# Substitutions in a minibinder against a cullin N-terminal domain-containing protein

The target is the cullin N-terminal domain-containing protein from *Adineta steineri*.

Target sequence: MVLHKHGQTLYENTRELILEHLVEKVRRRLAGLSSTEFLVTLKQIWNDYERSMVMIPCILMYMDRVYVLEQKLEPVCDLGLRLFRENIILFWTAREYFNNALREMMTRERHGEILDRTTINDISLMLTKLKINEADFYDEDLQTWCVQ

Starting binder sequence: DLEEFEREFAKLEKKILKIIKEAAKTGGDEEKIEYFKEMAKKLKKAYKEVREHLKELDEETQEFVLKIYGEWVKAFIEEVEELKEEIKKKKKK

The predicted pose of the binder on its target:
């Protein structure tokens, strides 16, 4: 009850800080990259962001365990994943960069290059954690190639 | 910056503990005092647990996490300051 008065402000400020990070930092780091640079950079950003979403509930303790449940709010980790999905992955230009990078890799493989599919696998895991259907996200020509 | 954040946090921790100690001497609400003591300990413990992991993150992500922790500390300080105001009201009576 004592933290009820400040819990709303704390939750709202936390949400705004997450949005600021995604819009002002993450989007800018991804802007202007080549398709190949985009995938590598996105993987690096996701790894750090996912780890931060594990740390933040540990720091927020009371708000994330009790206040969020009592007020029927979205837990901060889930909020962070949803905001990443909405503002980074489903941001209209990101899908185009993503599919162009994958198509470039497919073309190289078809011309005889041996590719390390680790980045593709990591991106697939990211999409799963973000609750994004891969079949809806990948362009049609890429869907079969990405599965193998 | 981790070093700068830790210096500011140490200053705030000392302030919090001083207010809690003064409240205990003047017969403040024992449940509320114990709550603030527990929260201060948990905040310090939470930071210690994540500190080494924060160093592994890129600088922008470190700053992001520290800003969130800073918002939590600010909210807690505001509640501790309310305790200080309660003490002032009791002293005037």
């Amino acid at each position: 009850m004592v933290l009820h008065k400040h819990g709303q402000t704390l939750y709202e400020n936390t949400r705004e800080l997450i949005l600021e990070h995604l819009v002002e930092k993450v989007r800018r780091r991804l802007a202007g990259l080549s398709s190949t640079e985009f995938l590598v950079t996105l993987k690096q950003i996701w790894n750090d962001y996912e780890r931060s979403m594990v740390m933040i509930p540990c720091i927020l303790m009371y708000m994330d365990r009790v206040y969020v449940l009592e007020q029927k709010l979205e837990p901060v980790c889930d909020l962070g994943l949803r905001l990443f999905r909405e503002n980074i992955i489903l941001f209209w230009t990101a899908r185009e960069y993503f599919n162009n990078a994958l198509r470039e890799m497919m073309t190289r493989e078809r011309h005889g290059e041996i590719l390390d599919r680790t980045t593709i696998n990591d991106i697939s895991l990211m999409l799963t954690k973000l609750k994004i259907n891969e079949a809806d996200f990948y362009d049609e020509d890429l869907q079969t190639w990405c599965v193998q | 910056d981790l070093e700068e954040f830790e210096r500011e946090f140490a200053k705030l921790e000392k302030k919090i503990l001083k207010i809690i100690k003064e409240a205990a001497k003047t017969g403040g609400d024992e449940e509320k005092i114990e709550y603030f003591k527990e929260m201060a300990k948990k905040l310090k413990k939470a930071y210690k647990e994540v500190r080494e992991h924060l160093k592994e993150l890129d600088e922008e992500t470190q700053e992001f996490v520290l800003k969130i922790y800073g918002e939590w500390v600010k909210a807690f300080i505001e509640e501790v300051e309310e305790l200080k105001e309660e003490i002032k009201k009791k002293k005037k009576k």

Both the complexes and the binding outcomes described here come from computational modelling; nothing has been measured at the bench.

## 1. E60D/I68V

The starting design is the first baseline. Both substitutions fall on the binder's helix 3. Glu60 lies against the target's Lys25, while Ile68 sits deeper, against Thr14, Leu17, Ile56 and Leu60 of the target.

Predicted binding is about level with the baseline, which is kept. Asp60 still reaches Lys25, and Val68 keeps Leu17, Ile56 and Leu60 but gives up Thr14. Elsewhere, binder Glu82 loses its hydrogen bond to target His6. Both replacements preserve the character of the original, charge in one case and a greasy surface in the other, which probably explains the small effect.

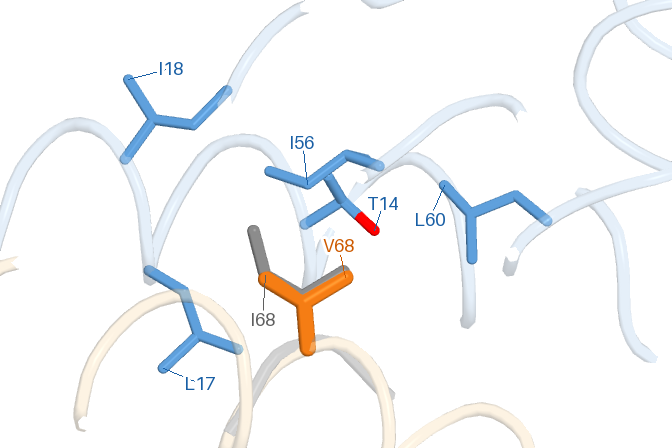
Close-up of I68V beside target residues Thr14, Leu17, Ile18, Ile56 and Leu60, with the old side chain in gray, the new one in orange and the target in blue. The close-ups each come from a single predicted structure, whose polar contacts are dashed; the discussion ignores those that don't recur across predictions.

## 2. A46L/E79I

Ala46, on binder helix 2, only grazes target Cys58 and Ile59. Glu79, on helix 3, lies against Val2, Leu3 and His6 of the target, and its side chain hydrogen-bonds to the backbone of Leu3.

This variant ranks lower than the baseline and is not carried forward. Leu46 does gain firm contact with Cys58, Ile59 and Met61, but three binder neighbours each lose one: Lys42 with Met61, Val50 with Ile59, and Ile68 with Leu60. Ile79 stays against the same three residues without the hydrogen bond, which a hydrocarbon side chain cannot make. That loss may contribute, though the pair was not separated, so neither substitution can be blamed alone.

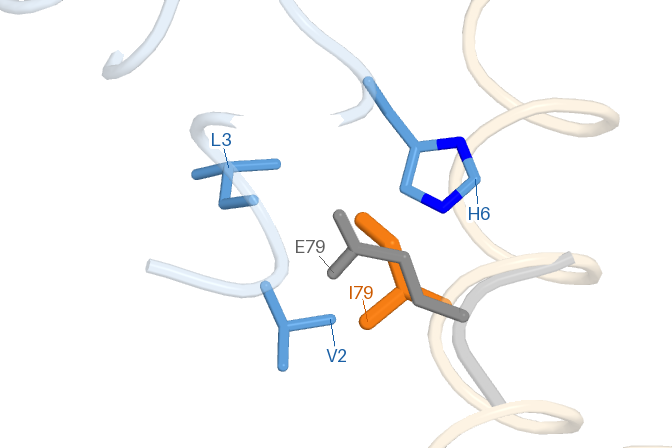
Close-up of E79I beside target residues Val2, Leu3 and His6.

## 3. L54E

Leu54 is on binder helix 2, where its side chain rests on the target's Met55.

The substitution is expected to reduce affinity, and the baseline stands. Glu54 holds no steady contact with the target, and the disturbance spreads. Binder Val50 loses Met55, and Glu56 loses its salt bridge to target Arg51, keeping only a hydrogen bond from its own backbone to that residue. A likely reason is that a charged side chain is poorly suited to a spot facing a nonpolar methionine.

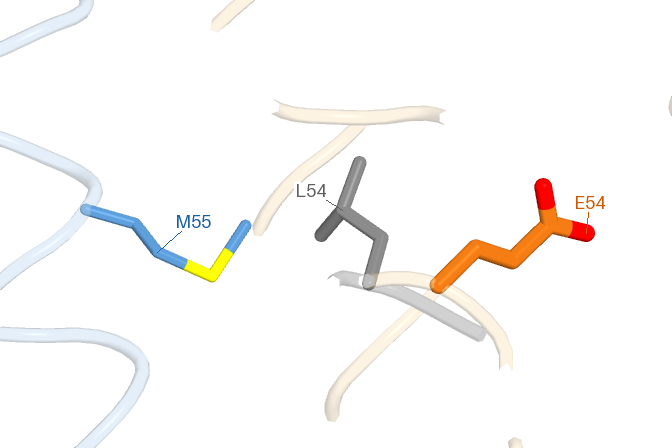
Close-up of L54E beside target residue Met55.

## 4. Y35W/E78N

Tyr35, on helix 2, makes only marginal contact with target Leu3. Glu78, on helix 3, hydrogen-bonds to target His6 and lies against it.

Predicted binding barely moves, and the baseline remains in place. Trp35 now settles against Leu3, while Asn78 loses His6 altogether. The larger aromatic surface at 35 may offset what is lost at 78, but with both changed at once this is only a possibility.

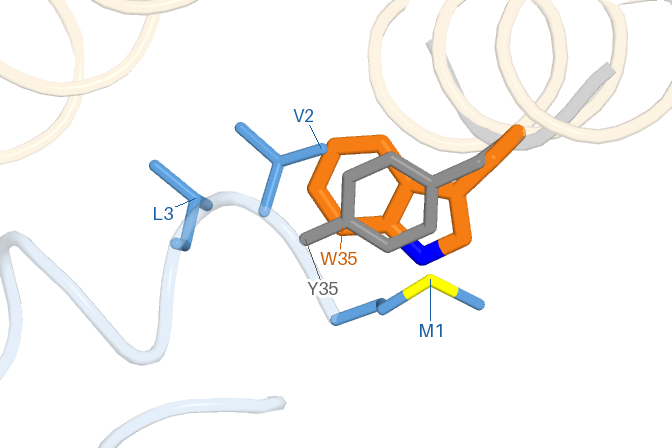
Close-up of Y35W beside target residues Met1, Val2 and Leu3.

## 5. K42R/D58E

Lys42, on helix 2, lies along target Met61. Asp58, in the loop before helix 3, forms a salt bridge with target Arg29. Its backbone hydrogen-bonds to target Asp48, whose like charge is also close by.

The variant ranks level with the baseline, so nothing is carried forward. Arg42 keeps Met61, and Glu58 keeps the salt bridge, the backbone hydrogen bond and the uncomfortable proximity to Asp48. Binder Thr61 gains a hydrogen bond to Asp48. Since each substitution conserves charge, a small effect is unsurprising.

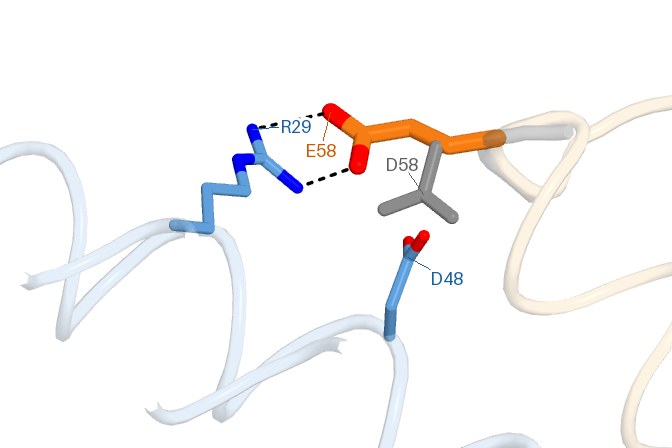
Close-up of D58E beside target residues Arg29 and Asp48.

## 6. Y35L/A46S

Two helix 2 positions seen before change together. Tyr35 has its marginal contact with target Leu3, and Ala46 its light touch on Cys58 and Ile59.

No real change in affinity is expected, and the baseline is retained. Leu35 has no steady contact with the target. Ser46 still only grazes Cys58 and Ile59, now with Met61 as well. Neither original side chain contributes much contact here, so there is probably little to lose.

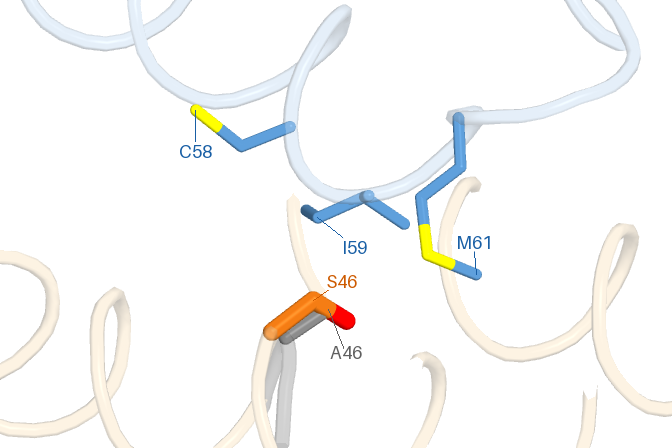
Close-up of A46S beside target residues Cys58, Ile59 and Met61.

## 7. E78L

Glu78 is now changed alone, from a side chain that both hydrogen-bonds to target His6 and lies against it.

Predicted binding matches the baseline, which does not change. Leu78 cannot hydrogen-bond, yet it still lies against His6. Retained contact may compensate for the lost polar interaction, although Asn78, which lost both, also came with an unchanged ranking when paired with Y35W. The position looks tolerant.

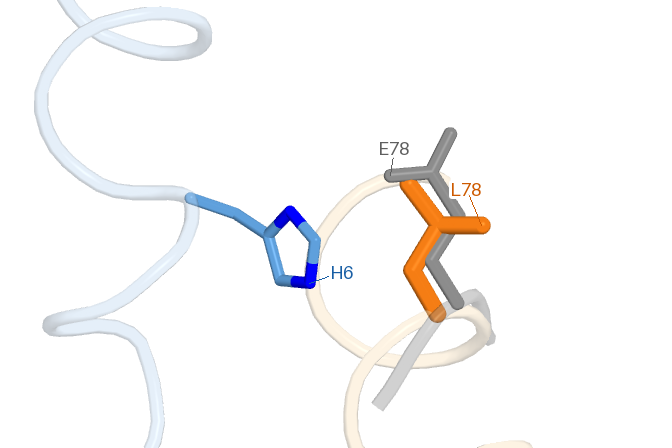
Close-up of E78L beside target residue His6.

## 8. E78L/E82D

The same leucine is joined by a shorter acid further along helix 3. In the baseline, Glu82 forms a salt bridge with target Lys5 and a hydrogen bond with His6.

Here predicted binding is stronger, and the variant becomes the new baseline. Leu78 lies against His6 as before. Asp82 keeps the His6 hydrogen bond and stays against Lys5, but without the salt bridge. Elsewhere on the binder, Lys42 gains a hydrogen bond to target Tyr62, Ala75 gains contact with Leu10, and the Glu79 side chain hydrogen-bonds to the backbone of Lys5.

E78L alone gave no gain, so E82D appears to matter in this context; whether it would help without Leu78 is untested. The added contacts nearby may be part of the reason.

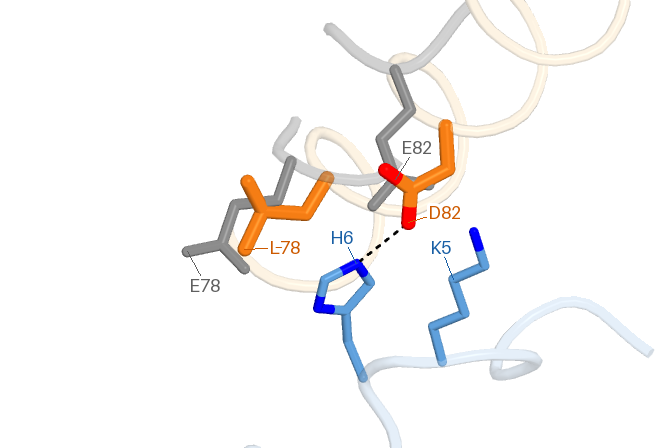
Close-up of E78L and E82D beside target residues Lys5 and His6.

## 9. H53D

On the new baseline, His53 of helix 2 lies against target Met55.

Ranking is essentially unchanged, and the substitution is not adopted. Asp53 still touches Met55, while Lys42 loses its hydrogen bond to target Tyr62. Position 53 seems to accept a small acid, perhaps because the contact with Met55 survives.

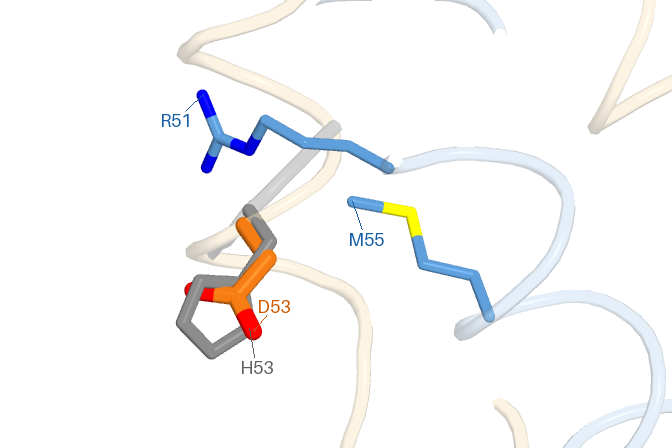
Close-up of H53D beside target residues Arg51 and Met55.

## 10. H53Y/F64L

His53 again starts against target Met55. Phe64, on helix 3, has a much broader footprint: Leu17, Ile18, His21, Tyr49, Ser52, Met53 and Ile56 of the target.

The variant is expected neither to help nor to hurt, and the baseline holds. Tyr53 keeps Met55. Leu64 retains only Leu17, Ile18 and His21. Binder Asp58, Ile68 and Trp72 pick up contacts with Asp48, Ile18 and Leu3 respectively, which may make up for part of the smaller footprint.

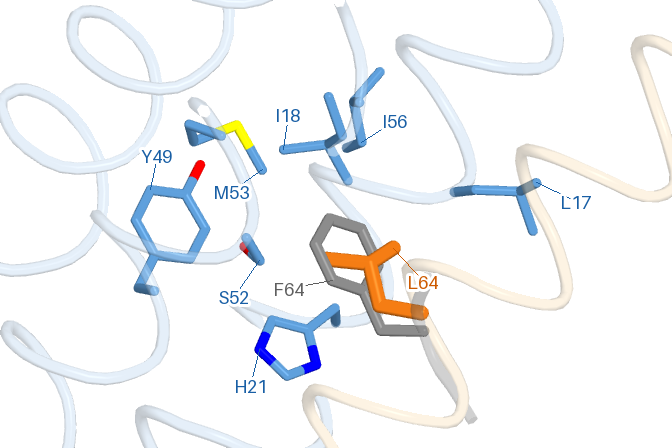
Close-up of F64L beside target residues Leu17, Ile18, His21, Tyr49, Ser52, Met53 and Ile56.

## 11. F64L/W72Y

F64L returns with a different partner. Trp72, also on helix 3, sits against target Leu10 and Leu60.

Once more predicted binding is comparable, and the baseline is unchanged. Leu64 shows the same reduced footprint. Tyr72 holds Leu10 and Leu60 and adds Leu3, so an aromatic ring of either kind seems to serve there. Binder Asp58 also gains contact with Asp48, and Glu63 forms a salt bridge with target Lys25.

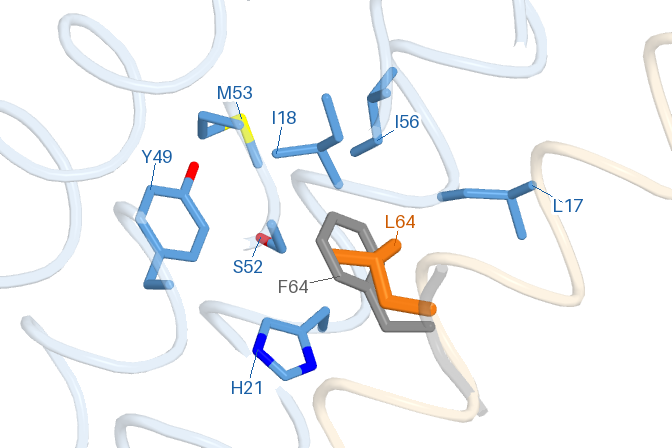
Close-up of F64L beside target residues Leu17, Ile18, His21, Tyr49, Ser52, Met53 and Ile56.

## 12. F64L

This variant makes the leucine substitution alone, starting from the same seven-residue footprint.

Its rank is close to the baseline's, and Phe64 stays. Leu64 again keeps Leu17, Ile18 and His21 and loses the other four. Binder Glu63 gains the salt bridge to Lys25, but binder Lys67 now lies near that same lysine, an unfavorable pairing of like charges. Leucine is still nonpolar, which likely helps it remain acceptable despite its smaller size.

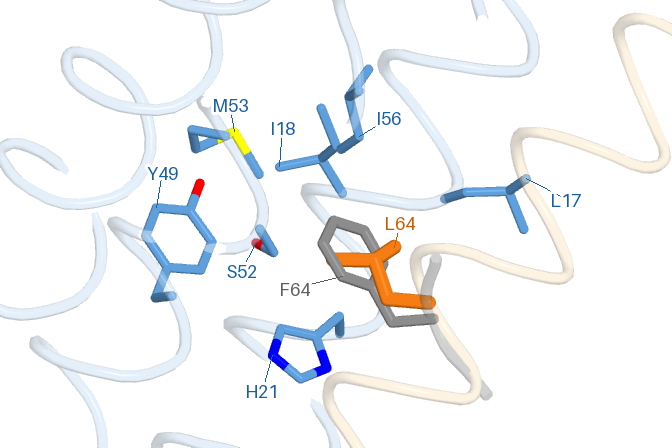
Close-up of F64L alone beside target residues Leu17, Ile18, His21, Tyr49, Ser52, Met53 and Ile56.

## 13. F76Y

Phe76, on helix 3, rests against target Val2. The substitution keeps the ring and adds a hydroxyl.

It is expected to hurt binding, and the baseline keeps its phenylalanine. Tyr76 has no steady contact with the target, and binder Lys67 again comes close to Lys25. The added polarity probably suits a valine-facing position less well.

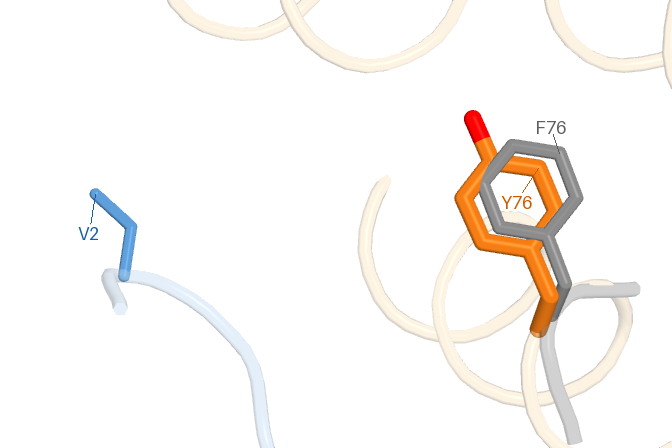
Close-up of F76Y beside target residue Val2.

## 14. A75T

Next door on helix 3, Ala75 touches target Leu10.

Affinity is predicted to stay about where it was, and the baseline is kept. Thr75 holds Leu10 and adds His6, and binder Glu71 gains contact with Leu17. These extra contacts bring no predicted benefit, and the model does not show why.

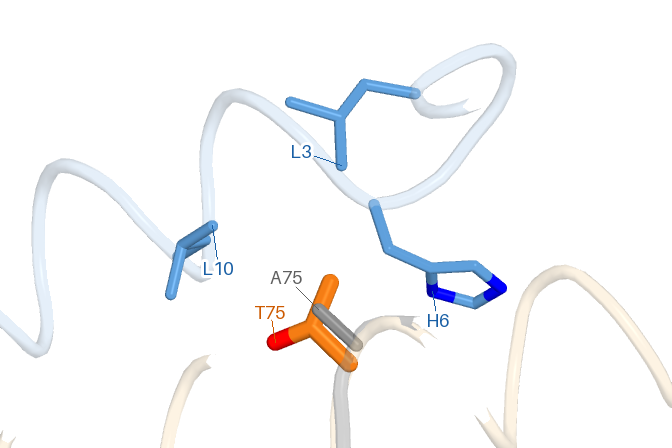
Close-up of A75T beside target residues Leu3, His6 and Leu10.

## 15. D29N

Asp29 is in a binder loop and has no steady contact with the target.

The variant ranks higher than the baseline and replaces it. Asn29 makes no steady contact either, and two contacts elsewhere disappear: binder Tyr35 with Met1, and Lys42's hydrogen bond to Tyr62. The interface therefore does not explain the gain. The substitution removes a negative charge, but whether that is the cause remains open.

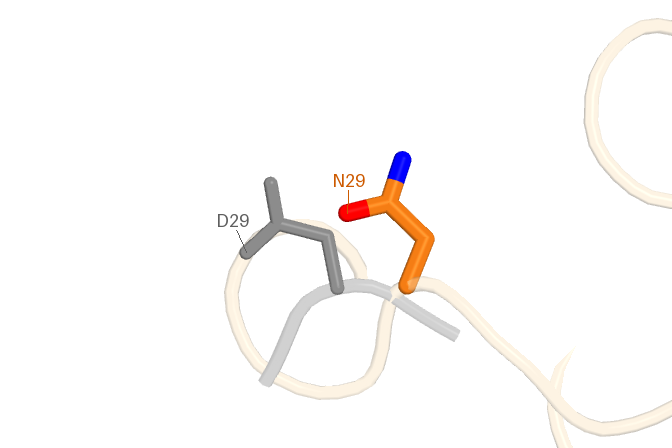
Close-up of D29N, where no target residue is close enough to be drawn.

## The overall best design

The best-ranked design carries D29N, E78L and E82D, and its predicted binding is stronger than the starting design's.

Final binder sequence: DLEEFEREFAKLEKKILKIIKEAAKTGGNEEKIEYFKEMAKKLKKAYKEVREHLKELDEETQEFVLKIYGEWVKAFILEVEDLKEEIKKKKKK

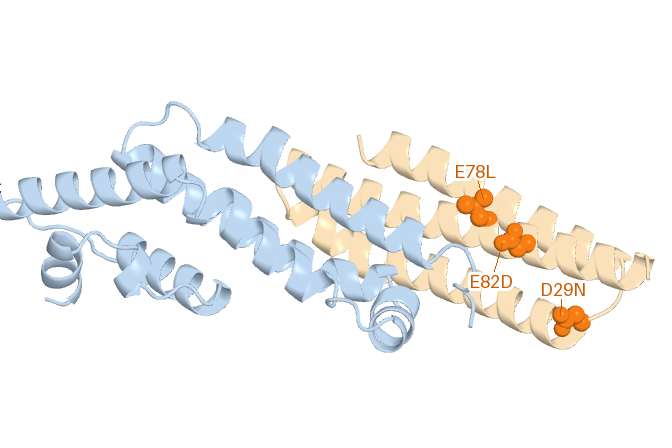
The whole final complex, with the target in pale blue, the binder in pale orange and the side chains that differ from the start as orange spheres.

## What this target wants from a binder

The predictions favor a nonpolar face on helix 3. Positions 64, 68, 72 and 76 meet a largely greasy target surface that includes Leu10, Leu17, Ile56 and Leu60, with Val2 at the far end. Leucine is tolerated at 64; valine at 68 and tyrosine at 72 also appear acceptable, though each was tried only alongside another substitution. Position 76 is stricter: keep phenylalanine and avoid tyrosine.

On helix 2, position 54 needs a nonpolar side chain against Met55, and glutamate there should be avoided. Position 53, facing the same methionine, is more forgiving. Positions 35 and 46 showed little sensitivity in the small changes tried, but leucine at 46 together with isoleucine at 79 is best avoided, with the blame unassigned.

Charge belongs at the edges. An acid at 58 pairs with Arg29, and one at 60 sits by Lys25. Near His6, the predictions favor leucine at 78 combined with aspartate at 82. Glu56 pairs with Arg51 and Glu71 hydrogen-bonds to Asn13, but neither was varied, so their importance is inferred from contacts alone. Finally, asparagine at 29 is favored for reasons the interface does not reveal, a reminder that positions away from the target can matter too.